# Substitutions in a minibinder against a plant TIP20 domain-containing protein

The target is a TATA-binding protein interacting (TIP20) domain-containing protein from Mesangiospermae.

Target sequence: MANLQMTGILEKMTGKDKDYRYMATSDLLNELNKEGFKADSDLEIKLSNIILQQLDDVAGDVSGLAVKCLAPLVKKVGEPRVVEMTNKLCEKLLNGKDQHRDIASIALKTIISEISTPSLAQSVLISLSPQLIRGITGGASF

Starting binder sequence: LLRMMRRLDAEIHEVFTSPEAKDPNNPRLQARVKTAKEKMKVVIDAVLQFFKEMGAGGRALLFN

Computed backbone of the complex, before any changes:
């Protein structure tokens, strides 16, 4: 039944009212910080996608809170999800709108700080380094 | 910037192909991983600044 409460939270995060989005994102942060919080692979995908969407929220309070969700989220999802999130954030940094580059960089640094195992660090760093180089050399080599 | 990024890329590969990488609890491995993570955060900031300067002064760079 924990998934029913989570479904309600996620639905409110996509609403039109920024105050409700903020409150729902805060509820998600509280759930992510619970020691007993568990997510199956479908929930991991939904959580990663909606948090990435919230980072681009026009309401700075919502996007700021979404950044705070990243640390506990990384601890609760599997390595493929973390790598996929870093890849999507790297794309936003390199190819996204100027207004979204700042928060993408903050989000990437947050994830990098929170990864604790050498295996996950390898997966993330090996993936990011060539993308960043290609982004600099392929987009605006001078 | 690019020289720093290529140097970090080589460092990352060296760290994870070294014999110490076989033991995830090796203190030297953990220290080298931490250093690589910190350098990556510096690179991310530098890349962000690169695109900010390019956005603000991209037309000027094309004239040079």
């Amino acid at each position: 039944m924990a998934n029913l409460q989570m479904t309600g939270i996620l639905e409110k995060m996509t609403g039109k009212d920024k105050d409700y989005r903020y409150m729902a994102t805060s509820d998600l942060l509280n759930e992510l910080n619970k020691e007993g919080f568990k997510a199956d692979s479908d929930l991991e995908i939904k959580l990663s996608n909606i948090i990435l969407q919230q980072l681009d929220d026009v309401a700075g309070d919502v996007s700021g809170l979404a950044v705070k969700c990243l640390a506990p989220l990384v601890k609760k999802v599997g390595e493929p999800r973390v790598v996929e999130m870093t890849n999507k954030l790297c794309e936003k940094l390199l190819n996204g709108k100027d207004q979204h580059r700042d928060i993408a960089s903050i989000a990437l640094k947050t994830i990098i700080s929170e990864i604790s195992t050498p295996s996950l660090a390898q997966s993330v760093l090996i993936s990011l380094s060539p993308q960043l180089i290609r982004g600099i050399t392929g987009g605006a080599s001078f | 910037l690019l020289r720093m990024m290529r140097r970090l890329d080589a460092e990352i590969h060296e760290v994870f192909t070294s014999p110490e990488a076989k033991d995830p609890n090796n203190p030297r491995l953990q220290a080298r991983v931490k250093t690589a993570k910190e350098k990556m955060k510096v690179v991310i900031d530098a890349v962000l600044q690169f695109f900010k300067e390019m956005g603000a002064g991209g037309r000027a760079l094309l004239f040079n």

All structures here are modeled, and every effect on binding is a prediction drawn from them rather than a measurement.

## Helix 2 and the start of helix 1

I44V shortens a residue in binder helix 2 that rests against target S105, L108 and K109. With this substitution, the predicted affinity stays about where it was. Valine reaches the same target residues, so the extra methyl group of isoleucine appears dispensable. The starting design remains the best design so far.

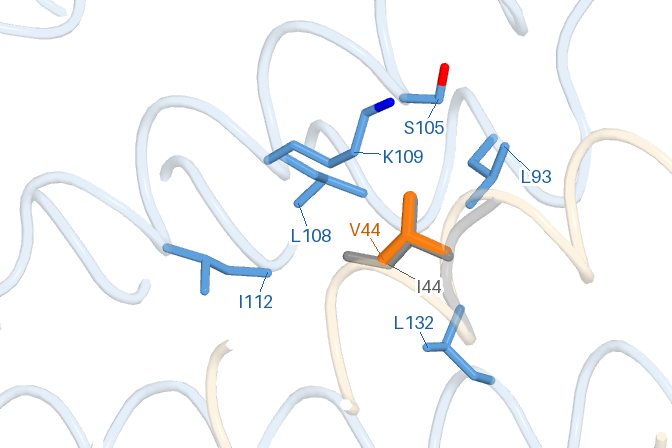
Close-up of I44V near target S105, L108 and K109, with the old side chain in gray, the new one in orange and target residues in blue. Here and below, any dashes link polar atoms that lie close in one sampled model; the text counts only contacts that most of the models share.

M54F+L61W introduces aromatic rings toward the end of binder helix 2, where neither original residue has a persistent contact with the target. Computed against the starting design, the outcome is essentially flat for binding. Neither ring finds a lasting partner, which probably explains why the added hydrophobic surface brings no gain. The pair is set aside.

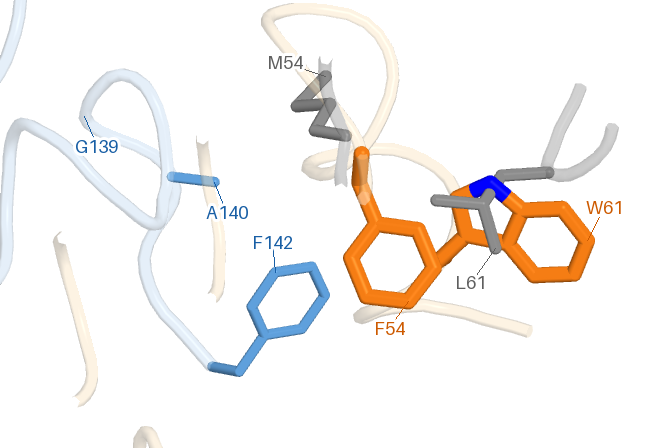
Close-up of M54F+L61W with target G139, A140 and F142.

M5P+T17S alters binder helix 1, where M5 lies against target L132, I133 and I136 and T17 has no regular contact. The pair strengthens predicted binding and becomes the best design so far. P5 only grazes target S129, I133 and I136, and S17 stays off the target. Elsewhere, binder L2 gains target I136 and binder V43 gains target L132, while binder F50 loses target I136. Proline may reshape the start of the helix, but the contacts do not clearly explain the gain, and neither substitution can be credited alone.

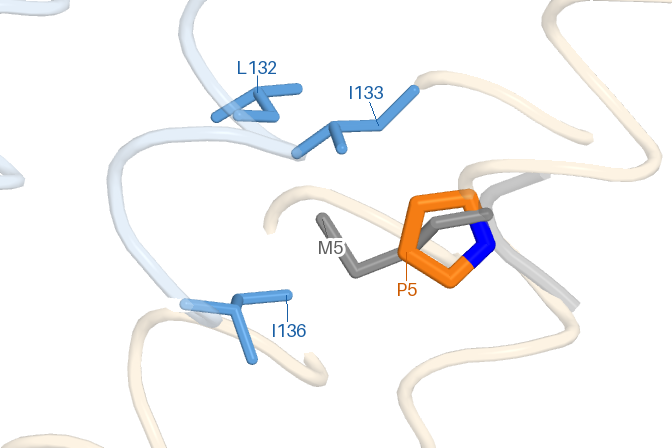
Close-up of M5P with target L132, I133 and I136.

F63S replaces a residue near the binder's C terminus that does not engage the target consistently. With F63S, the modeled affinity is about the same as that of the best design so far. Serine makes no lasting contact either, suggesting that this position lies outside the interface. F63 is retained.

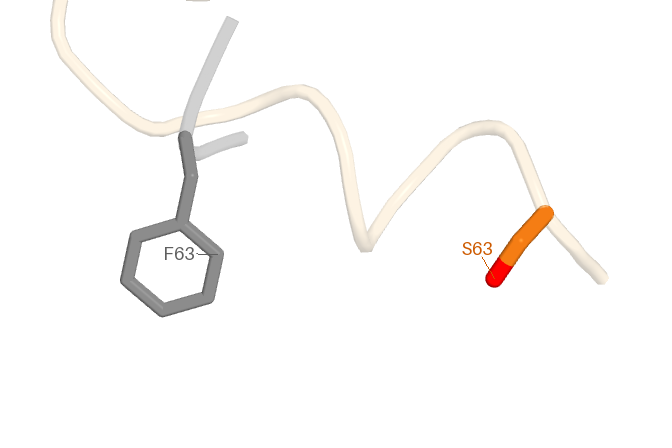
Close-up of F63S, with the old binder laid onto the new pose and no target residue near enough to be drawn.

## The target surface from I112 to L125

F16K+L29S changes both binder helices: F16 touches target P118, A121 and Q122, and L29 touches target P118. Computed against the best design so far, the outcome is strongly negative for binding. The variant cannot be placed on the target with confidence, so its contacts are unknown. Exchanging hydrophobic side chains for charged and polar ones plausibly undermines this largely nonpolar patch, although the share of each is unresolved. Neither is kept.

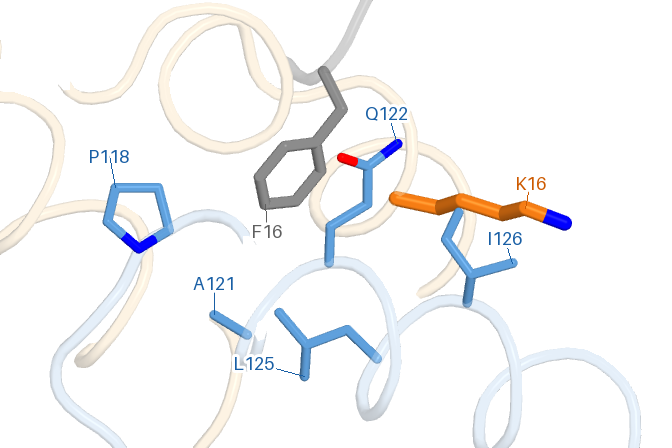
Close-up of F16K near target P118, A121, Q122 and L125, with the variant laid onto the earlier design's pose.

M40S shortens a residue in binder helix 2 that spans target I112, L125, L128, S129 and L132. The substitution weakens predicted binding. Serine merely brushes target I112 and L125, and binder K37 gives up its packing with target I115 while gaining target S113. Methionine's long, flexible chain probably fills a hydrophobic hollow that a small polar group leaves empty. M40 stays.

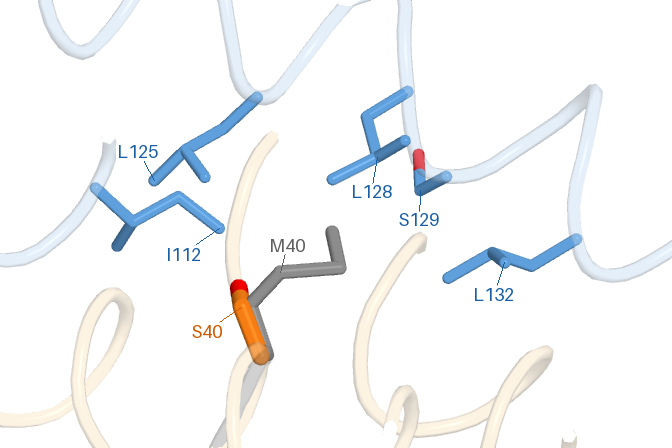
Close-up of M40S with target I112, L125, L128, S129 and L132.

K37L replaces a lysine in binder helix 2 that lies against target I112 and I115 and hydrogen bonds to their backbone. With K37L, the predicted affinity rises, and the variant becomes the best design so far. Leucine cannot form those hydrogen bonds, but it keeps both isoleucines and adds target A121 and L125. Binder F16 loses target P118, and binder I44 loses target K109. A compact, branched hydrocarbon seems to suit this nonpolar pocket better than a charged side chain does.

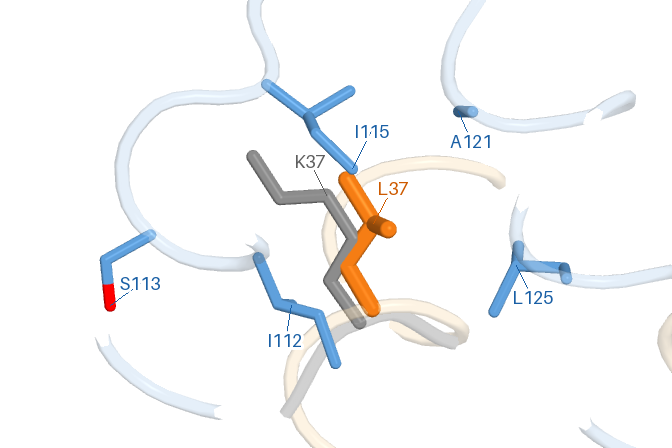
Close-up of K37L with target I112, I115, A121 and L125.

## The binder's N terminus and helix 1

L1M+E14D changes the binder's first residue and a position in helix 1, neither of which holds a persistent target contact in the best design so far. Computed against that design, the outcome is positive for binding, and both substitutions are carried forward. M1 settles against target I136, while D14 remains out of contact. The new hydrophobic contact is a plausible contributor, but no variant separates it from the effect of E14D.

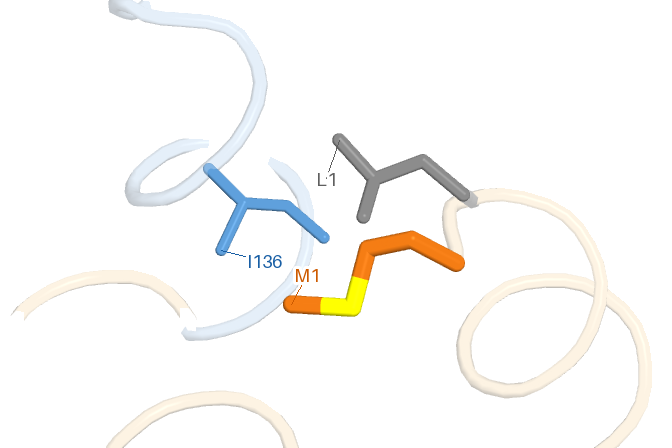
Close-up of L1M with target I136.

F16H swaps the ring of binder F16, which now sits against target A121, Q122 and L125, for a smaller, more polar one. This greatly weakens predicted binding and is not kept. Histidine leaves those partners for target I126. Binder D9 loses its hydrogen bond and packing with target S129, and binder R6 loses target I133, while binder A36 gains target L125. These distant losses suggest that the phenyl ring helps seat the whole of helix 1.

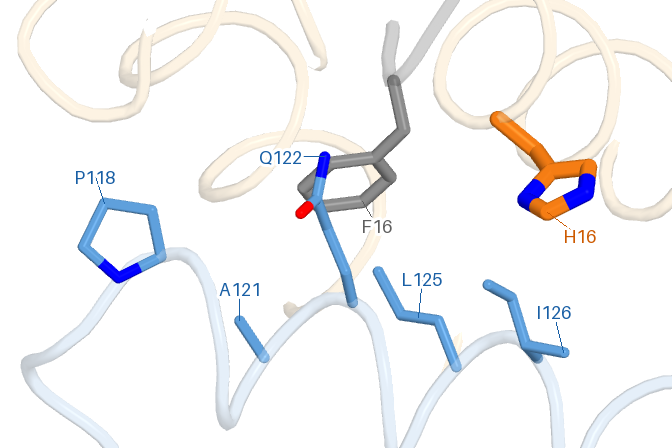
Close-up of F16H with target A121, Q122, L125 and I126.

## Contacts near target D102 and L125

L48Y enlarges a residue in binder helix 2 that contacts target L93, R101, D102 and S105. With tyrosine here, the computed affinity hardly moves. The ring keeps the same partners, although the salt bridge between binder K52 and target D102 disappears. This partly polar site seems to have room for a larger side chain without rewarding it. L48 is retained.

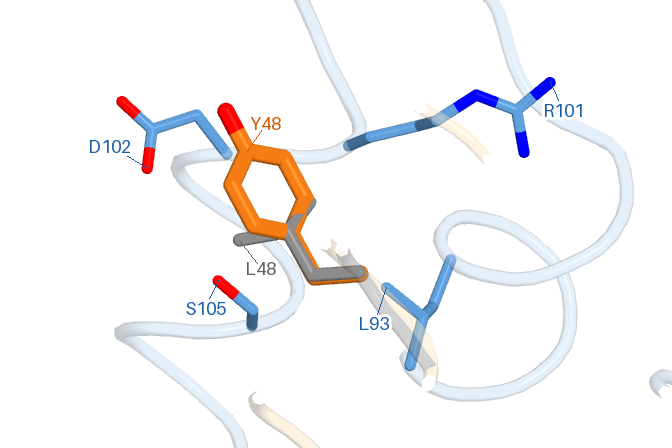
Close-up of L48Y with target L93, R101, D102 and S105.

L37W places a much larger side chain where binder L37 meets target I112, I115, A121 and L125. Computed against the best design so far, the outcome is sharply negative for binding. Tryptophan keeps these partners and adds target V124, but the surrounding contacts rearrange. Despite some gains, binder M40 loses target I112, binder I12 loses target I126, and binder D45 loses its packing with target K109. The indole is probably too bulky for a pocket that suits leucine, and L37 stays.

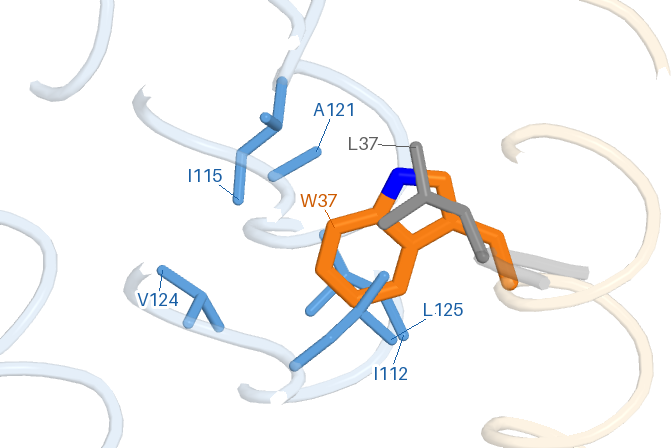
Close-up of L37W with target I112, I115, A121, V124 and L125.

I12T+K52E changes binder I12, which lies on target L125 and I126 from helix 1, and binder K52, which forms a salt bridge with target D102 from helix 2. The pair greatly weakens modeled binding and is dropped. T12 retains only target L125, E52 brings a negative charge close to target D102, and binder D9 loses its hydrogen bond to target S129. Reduced hydrophobic coverage and charge repulsion could both contribute. Because the salt bridge vanished at little predicted cost in L48Y, its loss alone is an unlikely explanation.

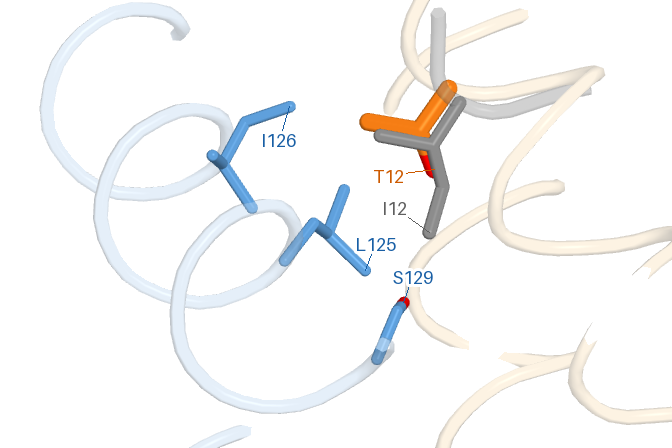
Close-up of I12T with target L125, I126 and S129.

## The target surface from S129 to I136 and its surroundings

D9Q+V47W alters both binder helices. D9 hydrogen bonds to target S129 and touches target I133, while V47 sits among target L93, L132 and I136. With this pair, the predicted affinity falls. Q9 keeps its neighbors but not the hydrogen bond. W47 leaves target L93 and I136, reaches L94, G135 and F142, and hydrogen bonds to the backbone of L132. Binder L2 also loses target I136, and binder I12 loses target I126. The missing bond to S129 or the bulk of tryptophan may be responsible, and neither substitution is kept.

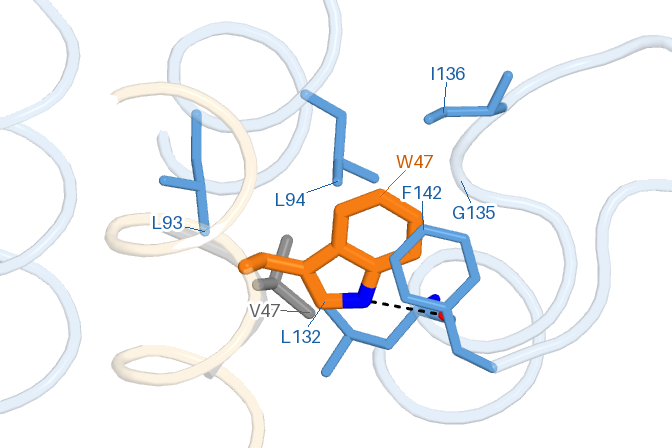
Close-up of V47W with target L93, L94, L132, G135, I136 and F142.

D9Y+F51D again replaces the binder's hydrogen-bond partner for target S129, along with F51 in helix 2, which rests on target L94 and R101. Computed against the best design so far, the outcome is negative for binding, and the pair is discarded. Y9 touches target S129, P130 and I133 without the hydrogen bond. D51 forms a salt bridge with target R101 but loses L94, and binder L2 and F50 both lose target I136. The new charge pair apparently cannot offset these losses. Both variants at position 9 lack the bond to S129, but each carries a second substitution, so that bond's importance remains uncertain.

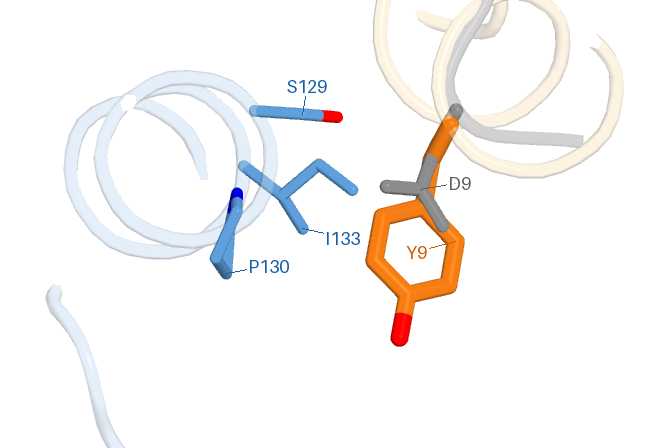
Close-up of D9Y with target S129, P130 and I133.

## Positions facing target L125, I136 and D102

F16N puts a small amide where binder F16 contacts target A121, Q122 and L125. The substitution severely weakens predicted binding and is not adopted. Asparagine only skims target Q122 and I126. Further along helix 1, binder R6, D9 and I12 lose packing with target I133, S129 and I126, respectively. As with histidine, a smaller, more polar side chain seems unable to anchor the helix.

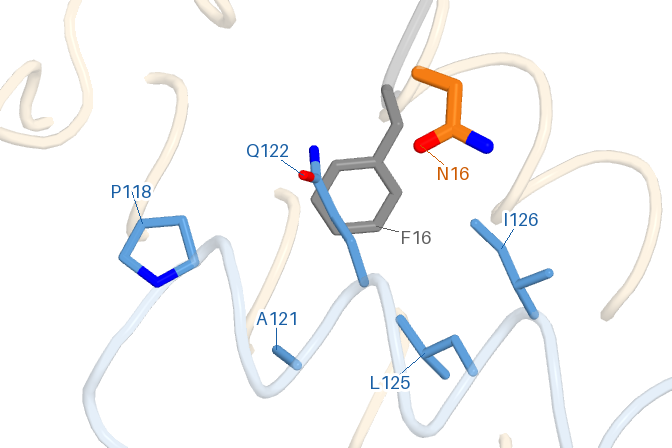
Close-up of F16N with target A121, Q122, L125 and I126.

F50L replaces an aromatic residue in binder helix 2 that touches target I136 in the best design so far. With F50L, the expected affinity is roughly unchanged. Leucine preserves the contact, which suggests that the ring itself is unnecessary here. F50 remains in place.

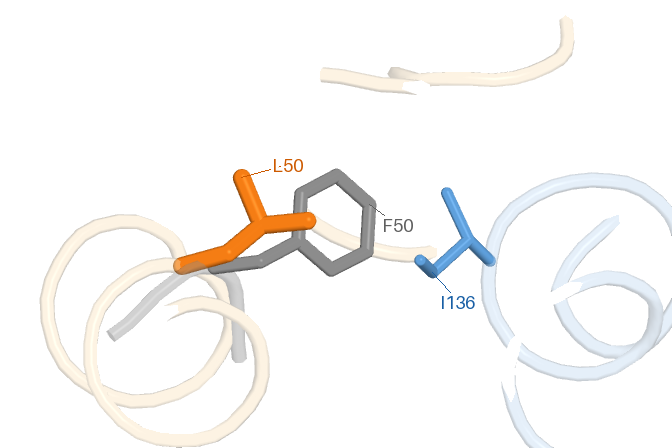
Close-up of F50L with target I136.

A36W enlarges a residue in binder helix 2 that makes only glancing contact with target L125. Computed against the best design so far, the outcome is strongly negative for binding. Tryptophan does engage target L125, but binder F16 loses target A121 and gains I126, while binder I12 loses target I126 and binder R6 loses target I133. The large ring probably crowds helix 1 out of its preferred position. A36 is retained.

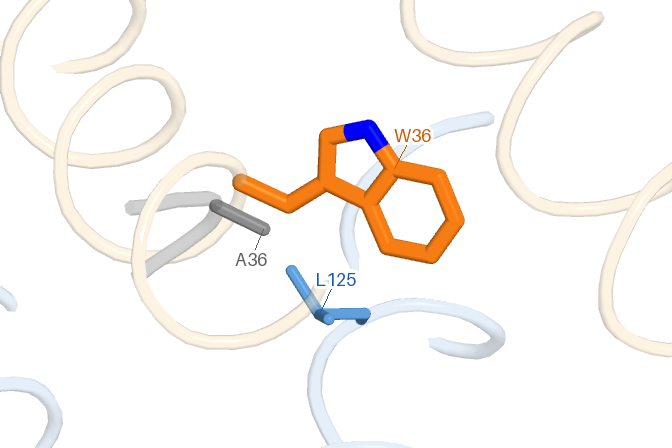
Close-up of A36W with target L125.

L2S+F16T introduces small polar residues into binder helix 1, where L2 contacts target I136 and T137 and F16 contacts target A121, Q122 and L125. The pair greatly weakens computed binding and is set aside. S2 has no lasting contact, and T16 touches target Q122 and I126. Binder D9 loses target S129 and binder R6 loses target I133, and new contacts, including a hydrogen bond from the backbone of binder V15 to target Q122, evidently do not compensate. The pattern resembles that of F16H and F16N, so F16T may account for much of the loss, although L2S could add to it.

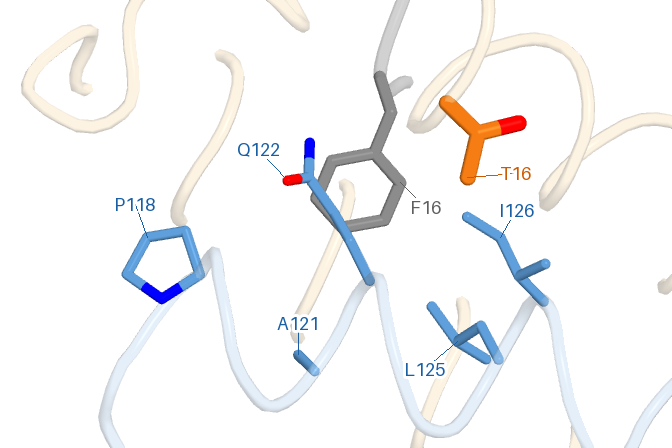
Close-up of F16T with target A121, Q122, L125 and I126.

L48N places a polar amide where binder L48 meets target L93, R101, D102 and S105. With L48N, the predicted affinity stays near its previous level. Asparagine keeps target L93 and S105, loses R101 and hydrogen bonds to D102, perhaps an even trade. Together with L48Y, this suggests a tolerant position. The substitution is not carried forward.

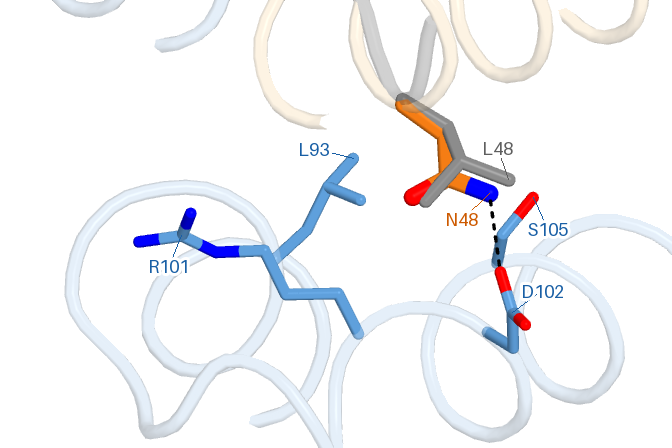
Close-up of L48N with target L93, R101, D102 and S105.

## The assembled interface

The best design overall carries L1M+M5P+E14D+T17S+K37L. It is predicted to bind far better than the starting design, and its interface is modeled with confidence.

Final binder sequence: MLRMPRRLDAEIHDVFSSPEAKDPNNPRLQARVKTALEKMKVVIDAVLQFFKEMGAGGRALLFN

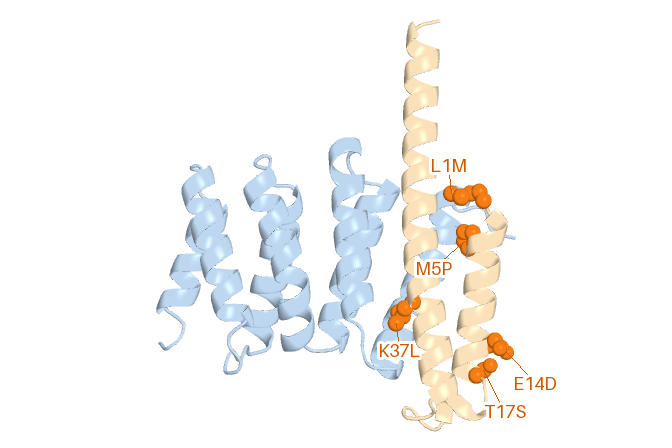
The whole final complex, with the target in pale blue, the binder in pale orange and the side chains that differ from the start as orange spheres.

## What the predictions favor

The predictions favor well-fitted hydrophobic side chains on the target surface formed by I112, I115, A121, L125, L128 and L132. Single substitutions point to three binder positions: a large nonpolar ring at 16, a medium-sized aliphatic residue such as leucine at 37, and a long hydrophobic chain such as methionine at 40. Alanine at binder position 36 appears to leave room for this arrangement.

Evidence from paired substitutions is less specific. It supports keeping binder D9 for its hydrogen bond to target S129, nonpolar residues at binder positions 2, 12, 29, 47 and 51, and no negative charge at 52, next to target D102. M5P+T17S and L1M+E14D are favored only as pairs. Binder positions 44, 48 and 50 tolerate the replacements tried, and those at 54, 61 and 63, which lack lasting contacts, make little predicted difference.

The changes to avoid are smaller or more polar side chains at binder positions 16 and 40, and tryptophan at 36 or 37. On this target, extra bulk that gains a local contact can displace its neighbors, so the predictions favor a close fit that keeps both binder helices seated.